FliT nanobody variants: which mutations help against this target, and why?

The target is the flagellar protein FliT from Comamonadaceae, and the binder is a nanobody.

Target sequence: MEFLVAAALERYQASWDQLIDSWFDRERFRTVNAELDEIRKLAAALPQLSVDMVEVIMRHAQLLHALVRTAGSRHAAQVIALRDKHLTAINAIRGKCTRLLAASH
Starting nanobody: QVQLQESGGGLVQAGGSLRLSCAASGTLSGLYAMGWYRQAPGKEREFVATISSGGATNYADSVKGRFTISRDNAKNTVYLQMNSLKPEDTAVYYCAVFILGRGISFYWGQGTQVTVSS

In silico complex, binder last:
Amino acid sequence: MEFLVAAALERYQASWDQLIDSWFDRERFRTVNAELDEIRKLAAALPQLSVDMVEVIMRHAQLLHALVRTAGSRHAAQVIALRDKHLTAINAIRGKCTRLLAASH
Amino acid sequence: QVQLQESGGGLVQAGGSLRLSCAASGTLSGLYAMGWYRQAPGKEREFVATISSGGATNYADSVKGRFTISRDNAKNTVYLQMNSLKPEDTAVYYCAVFILGRGISFYWGQGTQVTVSS
């Protein structure tokens, strides 16, 4: 289960990078939302991730709002700050998945 | 539901100017952005310029200094002033609106042709 969450996070992070690079692409918006829902479903089996999952969901929404507020300006201070917080939240789940996999041996 | 109508396209000589308009019908409220994308033959649709409901603007590097996006809040209309036009600017220009409400809504116009001759 932890491996599946980590793999889904990698796809999710890559899809976000593509979205920001090509802003206002409906298919890329759909992709990041669908991948977040996939991670949420997978992580439901891992109670240790519940707080971290709430953080990722919150930062996802905050980053979307900032992109609309700034007309897709990826260099705006608020977008840069929220991208960093979003990446930090992703890395917290990734780190827990790695530790849980190591502990299972 | 939002409908978008582009106008102002046409044929122009290199170095010339055009002004595109996009009128939105329906309700635009809350957090949204409107803007322009373009698609040249055989290429993917590319970002040109956007303006947010709060007035923030963003431009593709290829058009900075030549194109200006603006809006008339009272008319729900966005404009693209295109100056110093080049043959490389030849494309169908699409108006788009992105609305962030309960969900995410995205609407396209039907497009207007801009042709820049040398």

Nothing here is measured: a structure prediction model builds every pose, and its own score for the interface, not a lab assay, decides whether a variant comes out ahead or behind. Residue numbers simply count along each chain.

1. The first variant carries one mutation, L31S, in CDR1 of the binder. It comes out behind in the prediction, so the starting design stays the working design. L31 packs against the target's H65, V68 and R69. With serine there, the model no longer settles on a reliable placement for the side chain. A likely reason is that serine is too small and polar to replace leucine's greasy bulk.

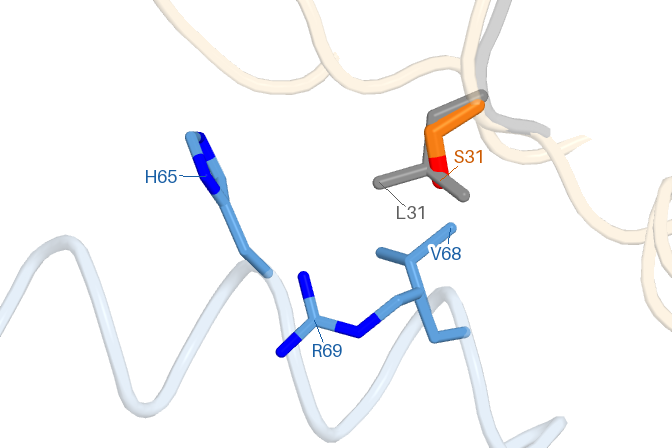
L31S laid onto the earlier design's pose, with the old side chain in gray, the new one in orange and the target's H65, V68 and R69 in blue. These views use one predicted model apiece and draw its polar contacts as dashes; the text goes by what most predictions agree on, which may be fewer bonds.

2. Next is T50S, in CDR2. This variant comes out ahead in the prediction and becomes the working design. T50 packs on the target's F24, and its side chain hydrogen-bonds to the backbone of the target's A71. S50 keeps that hydrogen bond, as its hydroxyl allows, but loses the packing on F24. The contacts therefore show what is preserved, not where the gain comes from.

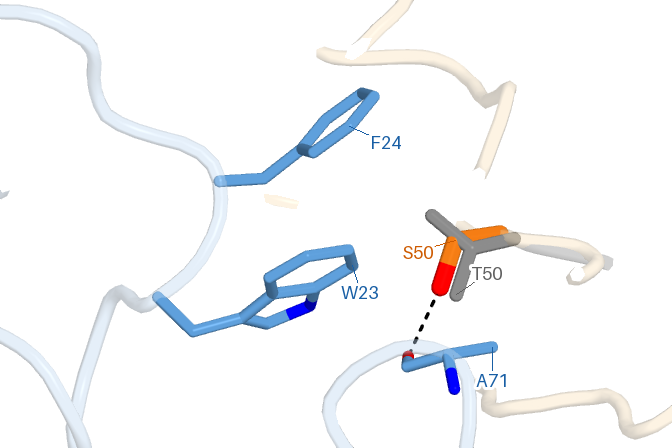
T50S in CDR2, shown with the target's W23, F24 and A71.

3. L31S comes round again, this time on the design that carries S50. It still comes out behind, and the working design is unchanged. L31 makes the same contacts as before, with the target's H65, V68 and R69, and S31 again has no dependable position. The loss of hydrophobic bulk probably matters here too, whichever residue sits at position 50.

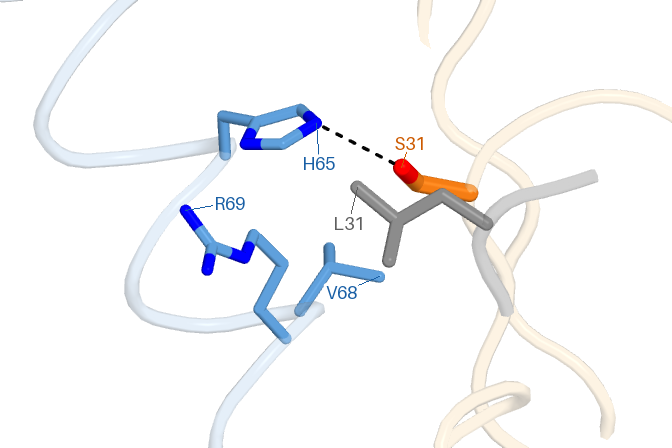
L31S on the S50 background, shown with the target's H65, V68 and R69.

4. This variant combines L31S in CDR1 with L100A in CDR3. The pair comes out behind, and neither mutation is kept. In the working design, L31 packs on the target's H65, V68 and R69, while L100 packs on H65 and V68. Neither replacement is placed with confidence. Both mutations trim hydrophobic bulk from the same patch, which may be the trouble. L31S already falls behind alone, though, so this result says little about L100A.

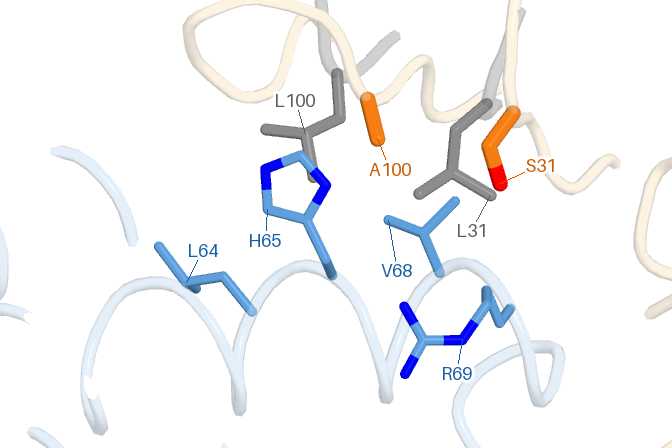
L31S and L100A together, shown with the target's L64, H65, V68 and R69.

5. V97I adds a little hydrophobic bulk in CDR3. It comes out level with the working design, which stays as it is. V97 has only a marginal contact with the target's F24, and I97 has the same. Elsewhere, the binder's N58 loses its packing on the target's S73. A side chain so lightly engaged probably has little influence on the predicted interface.

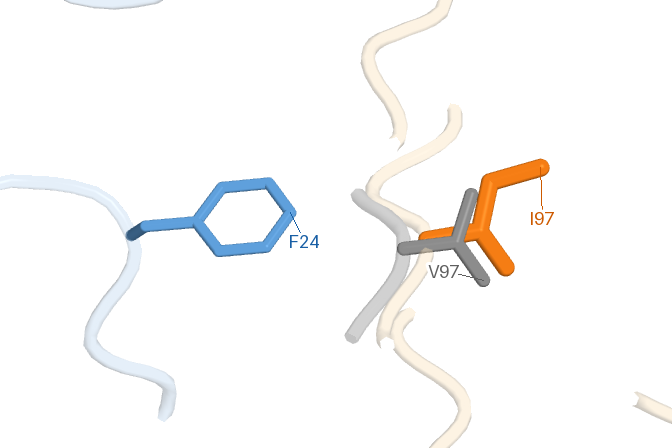
V97I in CDR3, shown with the target's F24.

6. Here N58S in CDR2 is paired with I104G in CDR3. The variant comes out behind, and the working design carries on. The side chain of N58 hydrogen-bonds to the backbone of the target's A71 and G72 and packs on A71 and S73; I104 packs on the target's L64. Neither S58 nor G104 gets a trustworthy placement. One mutation swaps an amide for a small hydroxyl and the other removes a greasy side chain, so either could plausibly hurt. The pair cannot say which does.

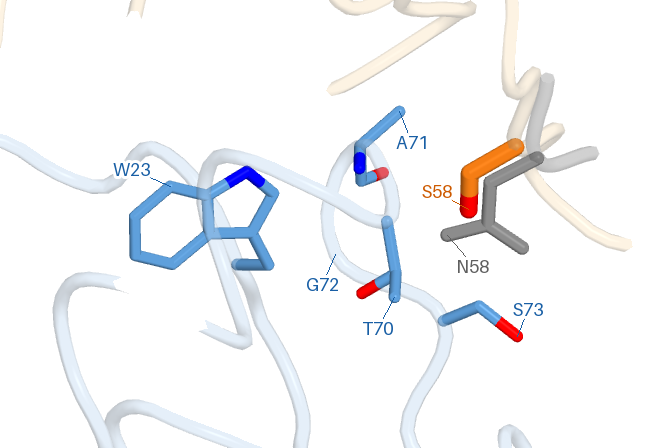
The N58S site in CDR2, shown with the target's W23, T70, A71, G72 and S73.

7. A56S puts a small hydroxyl into CDR2. The prediction calls it level, so A56 stays. Alanine packs on the target's T70, and serine does the same. The two side chains are close in size, which probably explains why so little changes.

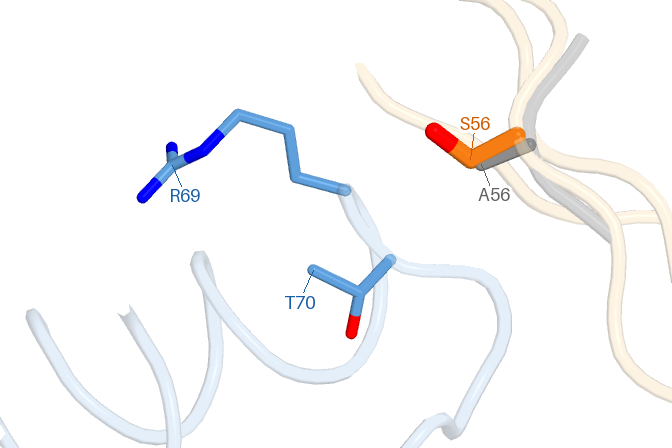
A56S in CDR2, shown with the target's R69 and T70.

8. L31I returns to CDR1 with a side chain that is just as hydrophobic. Even so, it comes out behind, and leucine is retained. L31 packs on the target's H65, V68 and R69, whereas the model cannot place I31 with confidence. Isoleucine has the same number of atoms but branches closer to the backbone, so shape as well as greasiness seems to count at this position.

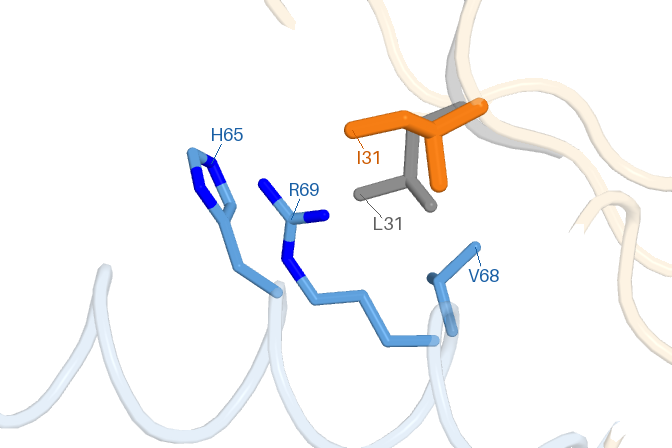
L31I in CDR1, shown with the target's H65, V68 and R69.

9. S52Y replaces a small CDR2 residue with a large aromatic one. This variant comes out far behind, and S52 stays. The serine side chain hydrogen-bonds to the backbone of the target's R69 and packs on R69 and A71. Y52 has no reliable pose. Tyrosine is probably too bulky for a place where a small polar residue sits close to the target.

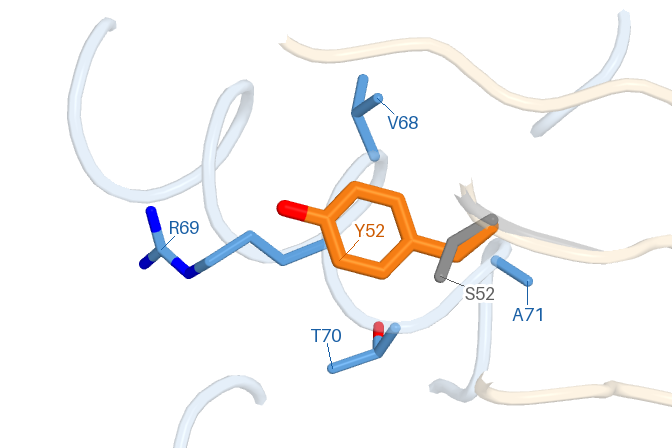
S52Y laid onto the earlier design's pose, with the target's R69, T70 and A71 and nearby V68.

10. L31H tries a polar ring at the CDR1 position. It comes out behind, so the working design keeps its leucine. The contacts at stake are again those with the target's H65, V68 and R69, and H31 is not placed dependably against any of them. Histidine has size but is much more polar than leucine, which probably suits this packing poorly.

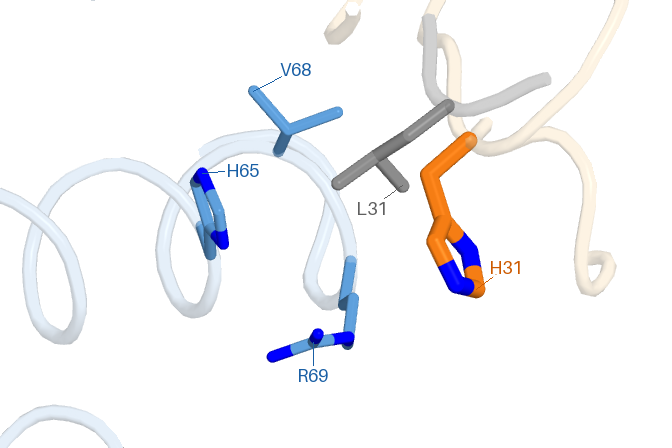
L31H in CDR1, shown with the target's H65, V68 and R69.

11. N58T tests the CDR2 asparagine without a second mutation. It comes out behind, and N58 remains. Asparagine's side chain hydrogen-bonds to the backbone of the target's A71 and G72 and packs on A71 and S73; T58 has no settled position. Threonine carries a hydroxyl but not the amide, which is probably what lets asparagine make both hydrogen bonds.

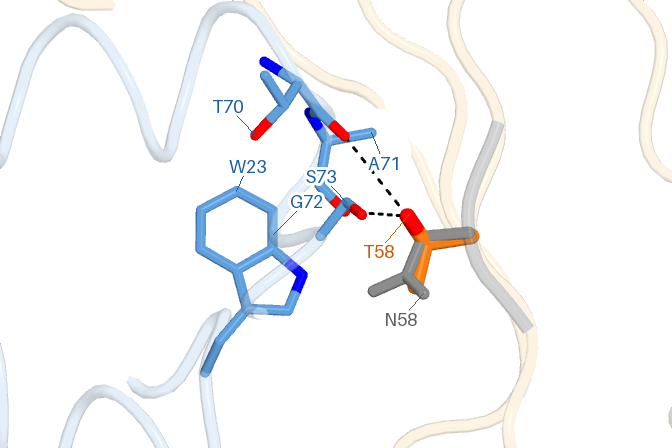
N58T in CDR2, shown with the target's W23, T70, A71, G72 and S73.

12. A96V enlarges a small residue in CDR3. The variant comes out level, and the working design is unchanged. A96 packs on the target's F24, while V96 holds no steady contact with the target. Losing that contact without falling behind suggests that it contributes little to the prediction, though the contacts do not show what makes up for it.

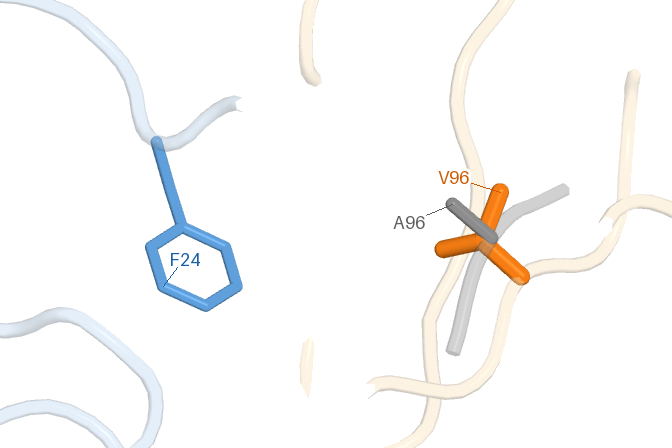
A96V in CDR3, shown with the target's F24.

13. L100N puts a polar amide in CDR3. It comes out far behind, and L100 stays for now. Leucine packs on the target's H65 and V68, but N100 has no pose the model trusts. Asparagine's polarity is a likely reason, since it fits badly against a hydrophobic neighbor such as V68.

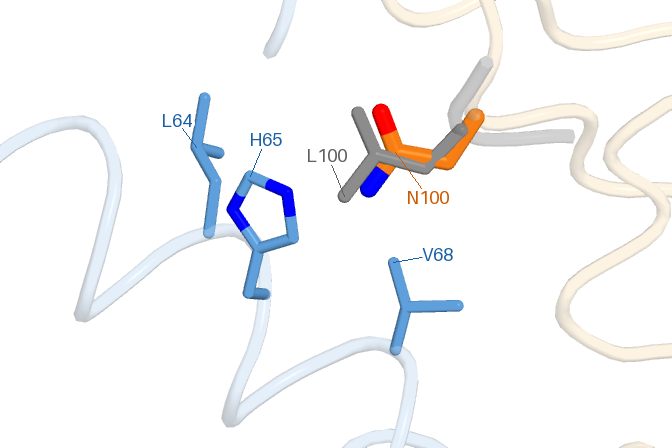
L100N laid onto the earlier design's pose, shown with the target's L64, H65 and V68.

14. This variant joins T57E in CDR2 to L100A in CDR3. It comes out ahead, so both mutations enter the working design. A100 is smaller than leucine yet still packs on the target's H65 and V68, and the backbone of the neighboring G101 gains a hydrogen bond to H65. Position 57 touches the target only lightly before and after: T57 grazes T70, A71 and S73, and E57 just A71 and S73. The new hydrogen bond may help, but nothing here separates the two mutations.

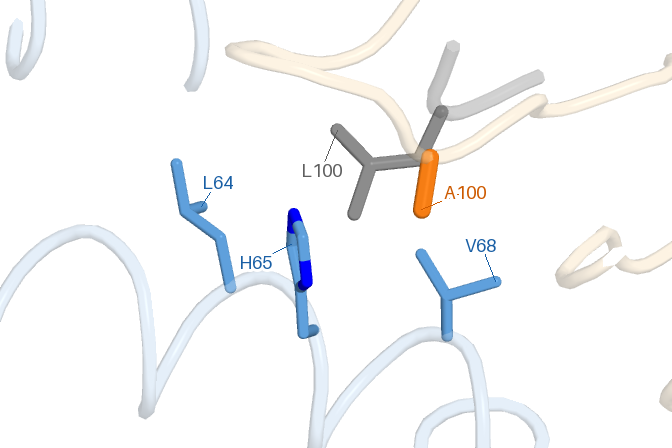
The L100A site in CDR3, shown with the target's L64, H65 and V68.

15. L31S is tried once more, now beside E57 and A100. It comes out behind, and leucine is kept. L31 packs on the target's H65, V68 and R69; S31 is left with only slight contact with V68 and R69, and none with H65. The likely reason is still serine's small, polar side chain.

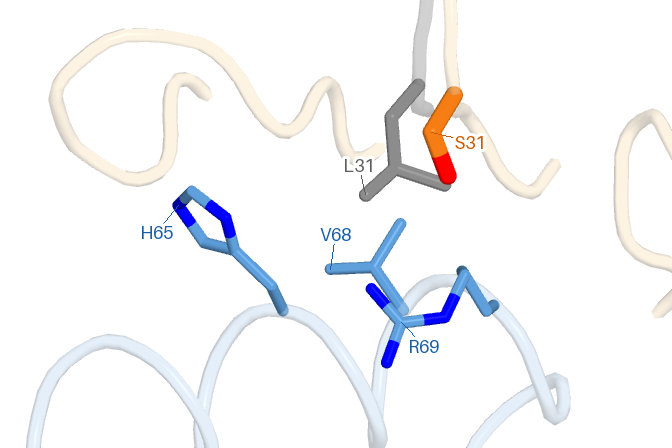
L31S on the background with E57 and A100, shown with the target's H65, V68 and R69.

16. F106D exchanges a large aromatic residue in CDR3 for a small acidic one. It comes out far ahead and becomes the working design. F106 packs on the target's R26 and F29. D106 packs on F24 and R26 and forms a salt bridge with R26, a natural match of opposite charges and probably a large part of the gain. The binder's I104 also picks up packing on the target's V68. There are losses too: F47 no longer packs on W23, S50 loses its hydrogen bond to the backbone of A71, and S52 loses its packing on A71.

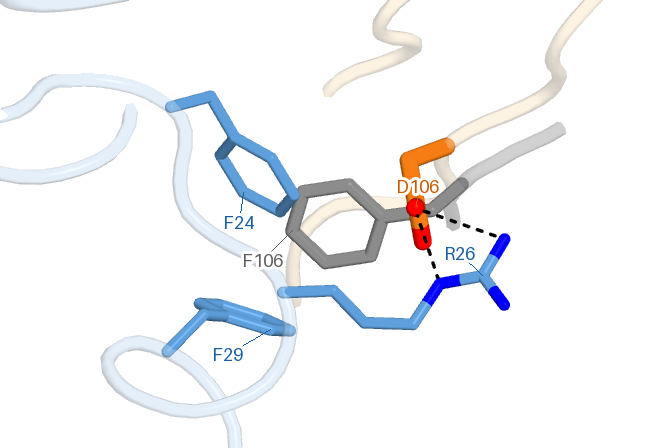
F106D in CDR3, shown with the target's F24, R26 and F29.

17. I104R places a long, positively charged side chain in CDR3. It comes out far behind, and I104 stays. The isoleucine packs on the target's F24, F29, L64 and V68, a markedly hydrophobic group, and R104 has no credible placement among them. Burying a charge against greasy residues is probably costly.

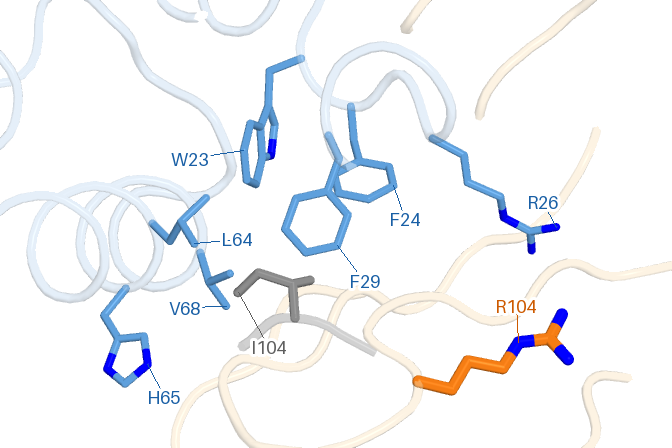
I104R laid onto the earlier design's pose, shown with the target's W23, F24, R26, F29, L64, H65 and V68.

18. A100G removes the one remaining side-chain carbon at position 100 in CDR3. It comes out far behind, so A100 is retained. Alanine packs on the target's H65 and V68, while G100 has only faint contact with V68. I104 gains packing on the target's W23, which evidently does not compensate. Glycine lacks a side chain to pack and is more flexible, and either could contribute.

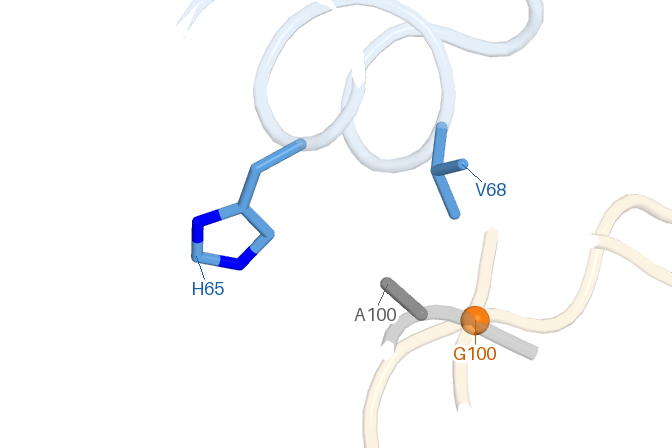
A100G in CDR3, shown with the target's H65 and V68.

The overall best is therefore the variant from paragraph 16, which carries T50S, T57E, L100A and F106D. It comes out far ahead of the starting design in the prediction, with a confidently modelled interface. Whether it binds in reality is unknown.

Best design: QVQLQESGGGLVQAGGSLRLSCAASGTLSGLYAMGWYRQAPGKEREFVASISSGGAENYADSVKGRFTISRDNAKNTVYLQMNSLKPEDTAVYYCAVFIAGRGISDYWGQGTQVTVSS

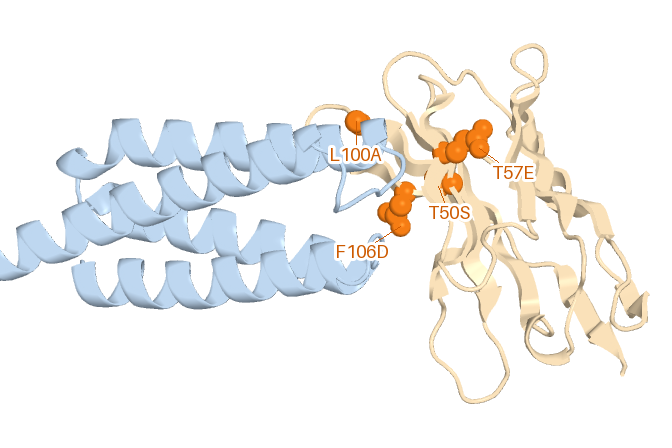
The whole complex, with the target in pale blue, the binder in pale orange and the side chains that differ from the start as orange spheres.

What does this target want from a binder? The predictions favor leucine at position 31, packed on the target's H65, V68 and R69; serine, isoleucine and histidine all fall behind there. They favor a hydrophobic residue at 104, against F24, F29, L64 and V68. Arginine fails badly there, while glycine was seen only alongside N58S.

At position 100, they favor a small nonpolar side chain. Alanine keeps its contacts with H65 and V68 in a variant that comes out ahead, though T57E shares the credit. Asparagine and glycine both fall far behind, so neither a polar group nor an empty space looks suitable.

Along the target's loop from R69 to S73, the predictions favor short polar side chains that reach its backbone: serine at 52 and asparagine at 58. Avoid tyrosine at 52, and do not expect threonine to stand in for asparagine at 58. Serine is favored over threonine at 50, for reasons the contacts leave open.

Near the target's R26, an acidic residue at 106 is the clearest single gain. Positions 56, 96 and 97 tolerate the small changes tried, so they look like poor places to seek large predicted improvements.